# Design review: a minibinder for an archaeal nucleotidyl transferase domain protein

The target was a polymerase nucleotidyl transferase domain-containing protein from unclassified Candidatus Bathyarchaeota, possibly a single domain of it.

Target sequence: MSERIEVTYEEERWDLLRALRGEAASLMRPLVSIHVDCIAYGSLARGDVKPTSDVDIFIPNPPVPELVEAALEREGVKASEREIVQATPGYAAKGYIYTKERQGYSFPLVSLLPAERDFYSFAGSIYLKQLEADLRVPGVDKRLMLIEPTKRGHVESPIAGREGEVARLLGVDLRIVRERVRTLERRRSVGRTGVYLKYSLEPTEGFGEALHRLSLHRPAVRKRLG

Starting binder, 90 residues: MPAEHFELLARYVARRFAERFGEIFLAAAPPILEFLRREGITAQEFMSVLIENPAGFAEIGRRARSADEFFREFRRLMREELAKYRARNR

Folding the sequences together gives this model.
Amino acid sequence: MSERIEVTYEEERWDLLRALRGEAASLMRPLVSIHVDCIAYGSLARGDVKPTSDVDIFIPNPPVPELVEAALEREGVKASEREIVQATPGYAAKGYIYTKERQGYSFPLVSLLPAERDFYSFAGSIYLKQLEADLRVPGVDKRLMLIEPTKRGHVESPIAGREGEVARLLGVDLRIVRERVRTLERRRSVGRTGVYLKYSLEPTEGFGEALHRLSLHRPAVRKRLG
Amino acid sequence: MPAEHFELLARYVARRFAERFGEIFLAAAPPILEFLRREGITAQEFMSVLIENPAGFAEIGRRARSADEFFREFRRLMREELAKYRARNR
Repeated sequence: MSERIEVTYEEERWDLLRALRGEAASLMRPLVSIHVDCIAYGSLARGDVKPTSDVDIFIPNPPVPELVEAALEREGVKASEREIVQATPGYAAKGYIYTKERQGYSFPLVSLLPAERDFYSFAGSIYLKQLEADLRVPGVDKRLMLIEPTKRGHVESPIAGREGEVARLLGVDLRIVRERVRTLERRRSVGRTGVYLKYSLEPTEGFGEALHRLSLHRPAVRKRLG
Repeated sequence: MPAEHFELLARYVARRFAERFGEIFLAAAPPILEFLRREGITAQEFMSVLIENPAGFAEIGRRARSADEFFREFRRLMREELAKYRARNR
């Protein structure tokens, strides 16, 4: 039996959301200024933030990574670390640029599959203009709760047994919803998460040269290069 | 690619190469610029080729022991990659 719970936010939570969205806007503006689309996603987009929430800006159709980095530098956004991560052998390798703890950018280094794109709609995502207009969108959190914004906070409800309804609401393929449920249920039973590939770039190393070198020794990386 | 993007990329890439390869790259830069001018290589072509083979151009910087060697290897690789680029963008 699905239980709907109404959550009312105290002013402290609204203050946190405004602060984290202010930081998100600062990260998004350099990209928007050169007409590169990017999104804030997850709790930033839905509004159900916690003090530990990430400020992660995703670039779904990135230009070459060097242009992303150049735009950041022009606007004074300093990177502290850069990584290439491939979560499983079948998923896209992604670039990460961290600006500080829990804050940064992510972008695919290869073309995303439709399912990989749907994840951001599943979690909830917004563009800078929506974020600046104080909009919040529905999405599913890591507990597999559908979060639907309300004036005072949100309503949350389990998605188990409602996958079709949730897929329609969020505009994502039903198969993606089911796969996310299976993946998160597996993580609960095993109690650990791991990644297939995590490579920290040297300070002067480029994403392109690093990806190329990794592809020489890793078939799963090479297969997704196309 | 918009012209603004190419200019931003060119400045960034040049600065990163200078940081990485130092005086050899800086000394090779004038003959590289003259080569690009003489060959009629546009800024867009130059940046596209550089970005499409980042490992090849980085290797030149790792191996070159002089500005003349850097320039000679750069010219060779640029001609090779540019021919491929122009063939697929006819």

The target site was mostly helical, with nonpolar I34, V64, L67 and A70 alongside charged E66, E69, E73, R74 and E209. The binder began with helix 1 making most of the contacts and helices 2 and 3 adding a few.

All structures and all effects of sequence changes were inferred by computation, and none was measured. Each mutant was compared with the parent sequence, the best design up to that point.

## Helix 3 and the target's E209

In P30D/I51V, the binder's P30 in helix 2 had lain clear of the target, while I51 in helix 3 had rested on the target's V64. With these changes, predicted affinity rose, and the mutant became the parent sequence. D30 stayed off the interface, but V51 lay against the target's G208 and E209. The binder's R16 gained a salt bridge to the target's E73 and left the like-charged R82, while the binder's R20 lost its bridge to E209. The binder seemed to have reseated, though neither change could be credited alone.

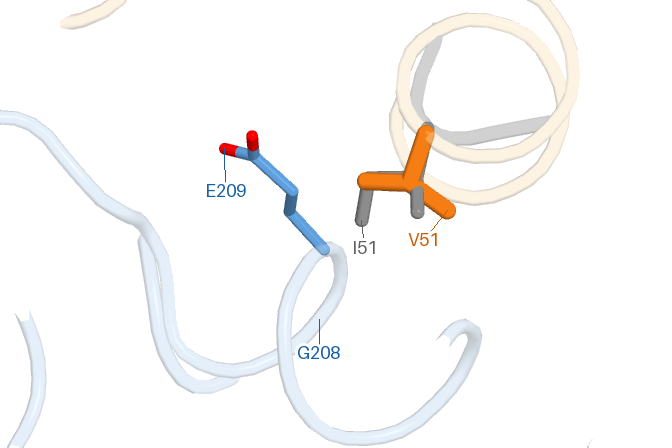
I51V near the target's G208 and E209, with the old binder laid onto the new pose, the old side chain gray, the new one orange and target residues blue. These views use one predicted model apiece and draw its polar contacts as dashes; only those that persist from model to model count as bonds in the text.

P54K replaced a helix 3 proline that no longer touched the target consistently. The predicted effect on binding was an improvement, and the change was carried forward. K54 lay against the target's E209 and formed a salt bridge with it. A long, positive side chain probably suited this acidic neighbor, and removing proline may also have steadied the helix.

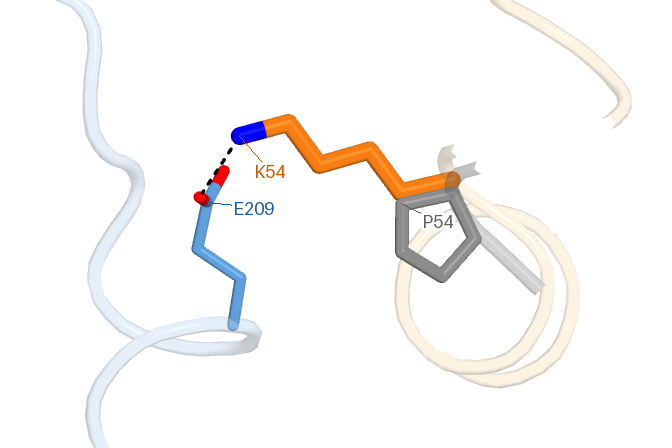
P54K beside the target's E209.

## Helix 1 and the adjoining loop

H5R changed a helix 1 histidine that hydrogen-bonded to the backbone of the target's I34 and nestled against I34 and L67. It sharply weakened predicted binding and was dropped. R5 bonded to the target backbone at I34 and H35 and still touched L67, but no longer packed against I34. Hydrogen bonding alone was apparently insufficient, and the compact ring may have fitted better than a long, charged chain.

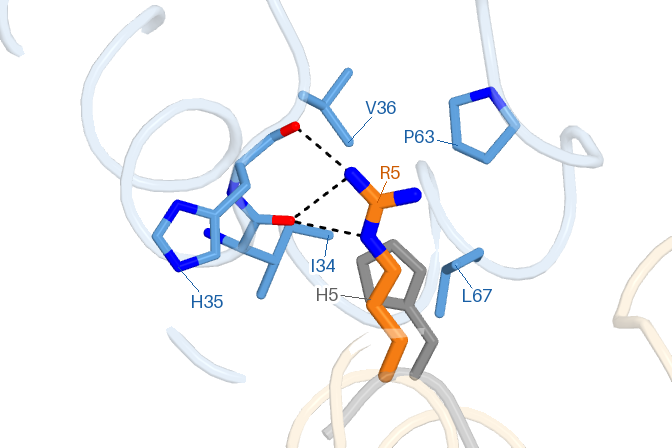
H5R with the target's I34, H35, V36, P63 and L67.

L8I/R16Y altered two helix 1 residues: L8, which sat against the target's I34, A70 and R74, and R16, which paired with its E73. Following these changes, predicted binding was greatly reduced, and both were discarded. The binder could not be placed reliably on the target. Branching near the backbone at position 8 or the lost charge at 16 could have been responsible.

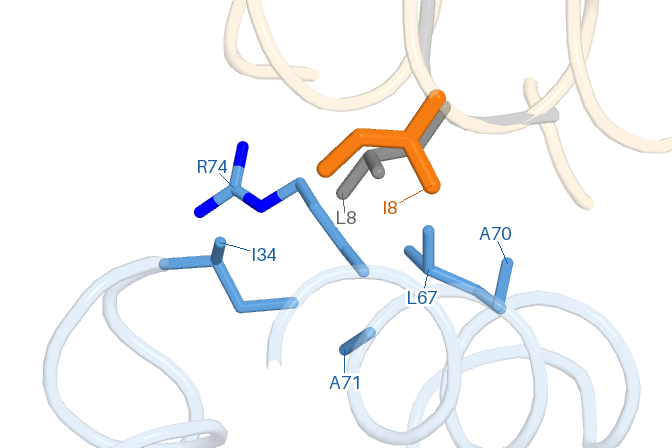
L8I with the target's I34, L67, A70, A71 and R74.

H5V returned to the binder histidine that met the target's I34 and L67. It was flagged for a large predicted loss of affinity and set aside. No dependable bound arrangement emerged. Valine's side chain cannot hydrogen-bond, so together with H5R this suggested that the position needed both histidine's shape and its polar group.

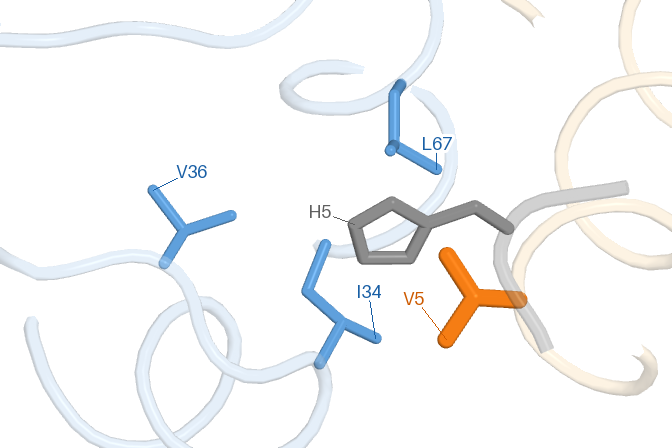
H5V with the target's I34, V36 and L67.

F17Y added a hydroxyl to a binder loop residue that had no regular contact with the target. When it was applied, the interaction was predicted to strengthen, and the mutant became the parent sequence. Y17 also stayed off the interface. However, the binder's L8 gained contact with the target's L67, and its L9 with V64 and E66. The binder's E19 moved away from the target's like-charged E73, and V51 slipped off the target's G208. The benefit was probably indirect, through better seating of helix 1.

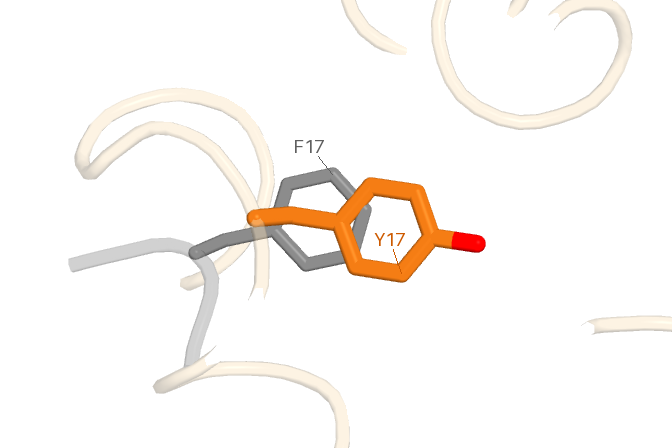
F17Y, with no target residue near enough to be drawn.

## Around the target's V64 and E66

V51H replaced the helix 3 valine resting on the target's E209. With this change, predicted affinity stayed about where it was, and V51 was retained. H51 touched the target's E209 and E66 and hydrogen-bonded to the latter, while the binder's E4 and H5 stopped packing against the target's I34. The gain at one end may have offset the loss at the other.

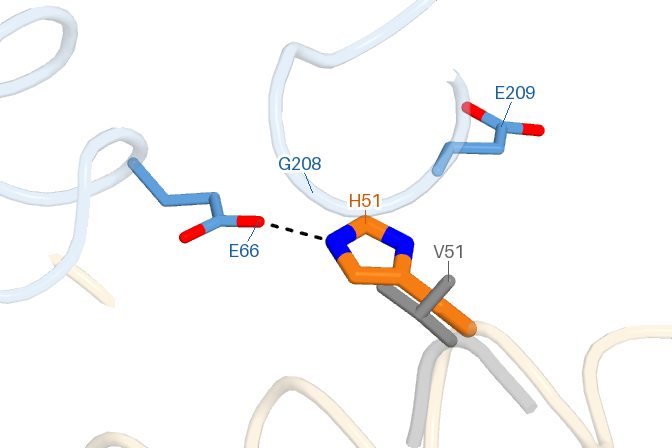
V51H with the target's E66, G208 and E209.

L9K put a charge in place of the helix 1 leucine that lay across the target's V64, E66 and L67. Its predicted effect on binding was a severe reduction, so it was rejected. The modelled binder found no convincing position. Although the target's E66 offered an opposite charge, burying lysine against V64 and L67 probably cost more than any pairing could repay.

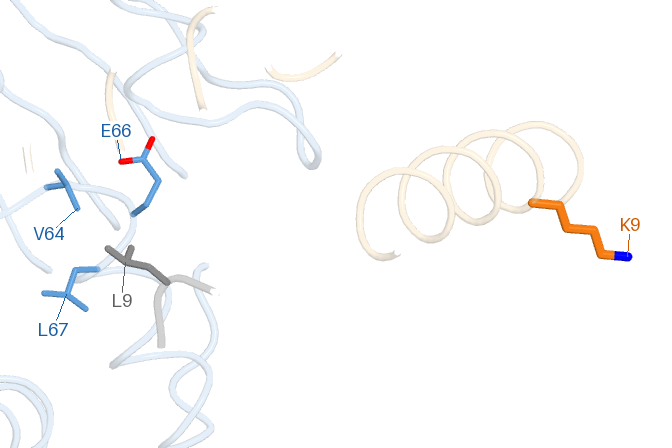
L9K laid onto the earlier design's pose, with the target's V64, E66 and L67.

A43Y enlarged a helix 3 alanine that touched the target's V64. It weakened predicted binding drastically and was not kept. The placement of the binder became uncertain, leaving no contacts to interpret. A large, rigid ring may not have fitted where a methyl group had sat.

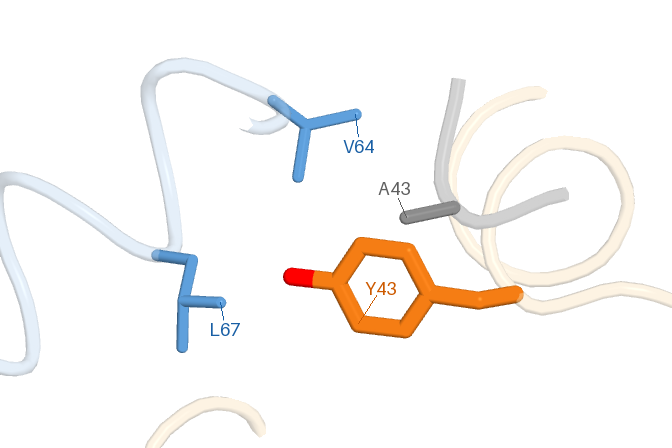
A43Y near the target's V64 and L67.

## Helix 1 and its flanking positions

A18G/R37A trimmed two binder residues, in the loop and helix 2 respectively, that both stood apart from the target. Following these changes, predicted binding was essentially unaltered, and the parent sequence stood. Neither new residue reached the target, which probably explained the tolerance. The binder's H5 lost its packing against the target's I34, so that loss alone need not be costly.

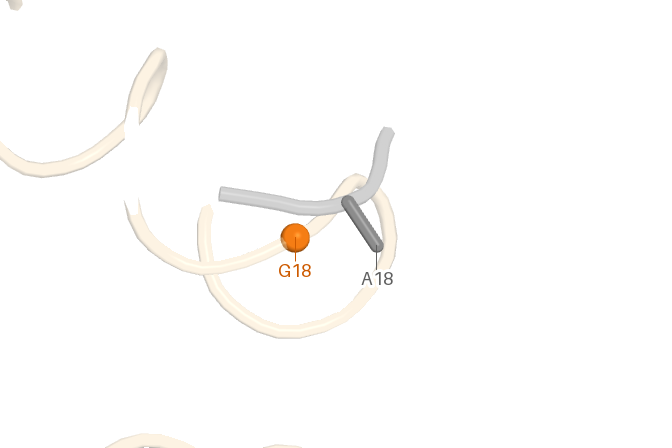
A18G, with no target residue within drawing range.

R16I removed the helix 1 arginine paired with the target's E73. The change was flagged for a major drop in predicted affinity and was abandoned. I16 made no lasting contact, and the binder's H5 again eased off the target's I34. Losing the salt bridge was the likeliest cause, and could also have contributed to the L8I/R16Y result.

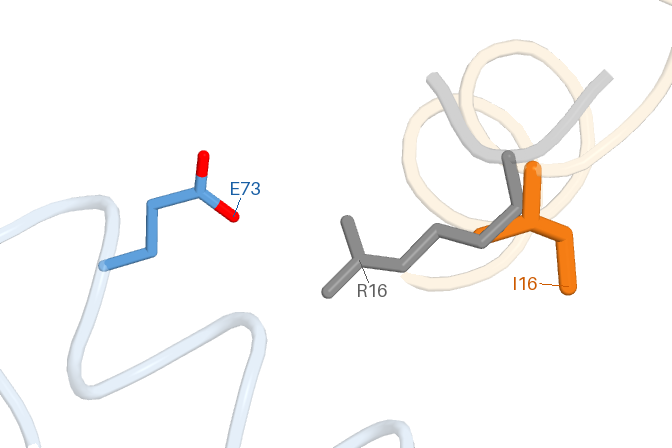
R16I near the target's E73.

L8W enlarged the helix 1 leucine then seated among the target's I34, L67, A70 and R74. When it was applied, the interaction was expected to weaken, and L8 was retained. W8 kept those neighbors and added the target's A71, and a few contacts appeared elsewhere. However, the binder's E4 lost the target's I34 and its salt bridge to R74, and the binder's H5 lost its backbone hydrogen bond. The bulky ring probably displaced the start of helix 1.

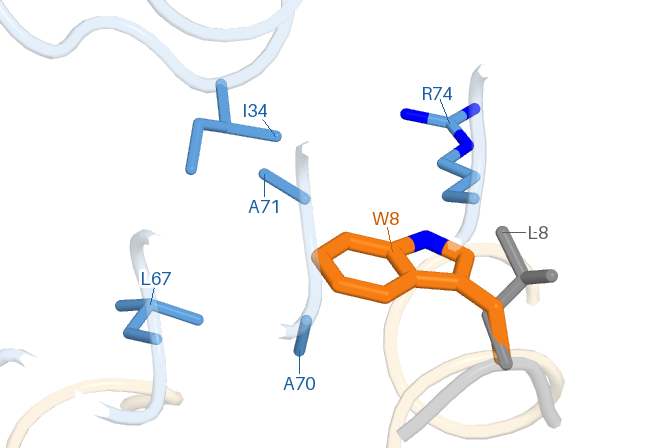
L8W with the target's I34, L67, A70, A71 and R74, the old binder laid onto the new pose.

L8F/E52I changed that same leucine along with helix 3's E52, which leaned on the target's H212. With this pair, predicted affinity fell steeply, and neither change was adopted. F8 kept leucine's neighbors and reached the target's A71, I52 lost H212, and the binder's H5 no longer packed against the target's I34. Crowding at position 8 would agree with L8W, but the share due to E52I remained unknown.

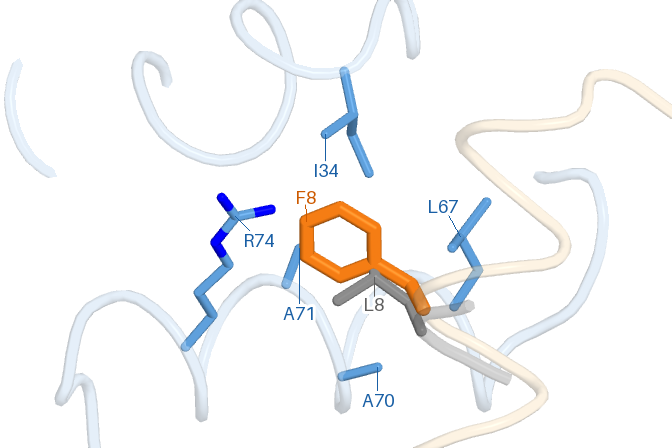
L8F with the target's I34, L67, A70, A71 and R74.

A43L revisited the helix 3 alanine against the target's V64. The predicted effect on binding was roughly neutral, so A43 stayed. L43 only grazed the target's P63 and V64, while the binder's V51 regained the target's G208. Leucine could perhaps turn aside where tyrosine could not, but it added little packing.

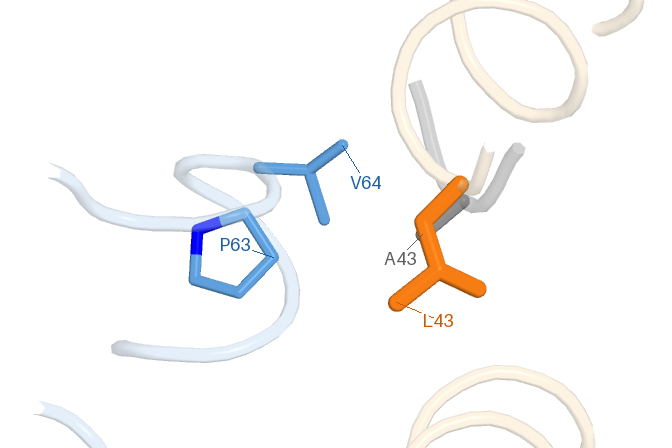
A43L near the target's P63 and V64.

Y12N shortened the helix 1 tyrosine that covered the target's E66, E69 and A70 and hydrogen-bonded to E69. It greatly weakened predicted binding and was discarded. N12 reached only E66. The binder's R16 switched from the target's E73 to E69, and its E4 and H5 stopped packing against the target's I34. Asparagine probably lacked the breadth and reach to hold helix 1 in place.

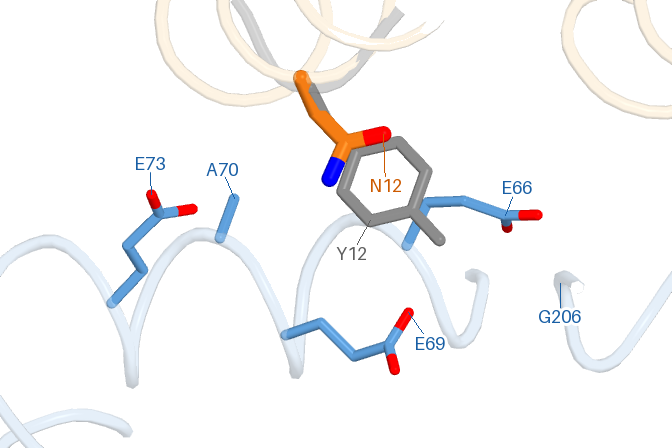
Y12N with the target's E66, E69, A70, E73 and G206.

## The interface as a whole

The best design carried F17Y/P30D/I51V/P54K. It was predicted to bind far better than the starting binder, with a confidently modelled interface.

Final sequence: MPAEHFELLARYVARRYAERFGEIFLAAADPILEFLRREGITAQEFMSVLVENKAGFAEIGRRARSADEFFREFRRLMREELAKYRARNR

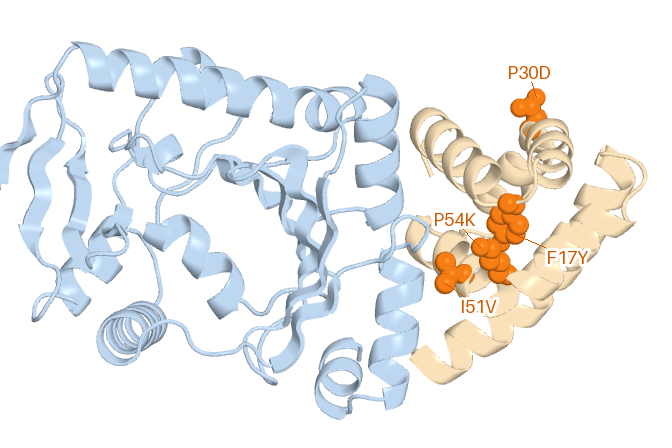
The final complex, with the target pale blue, the binder pale orange and side chains that differ from the start as orange spheres.

The predictions favored a binder anchored by helix 1: histidine at 5 for the target's I34 backbone, leucines at 8 and 9 for the nonpolar surface around L67, and tyrosine at 12 across E66, E69 and A70. Arginine at 16 was favored opposite the target's E73. The binder's R15 also paired with E73, and its E4 with the target's R74, though neither was varied.

On helix 3, the predictions accepted alanine or leucine at 43 and valine or histidine at 51. They favored lysine at 54, although its bridge to the target's E209 did not persist in the final model, and tyrosine at 17, away from the interface. They argued against aromatic bulk at 8 or 43, lysine at 9, shortening 12, removing the charge at 16, and arginine or valine at 5.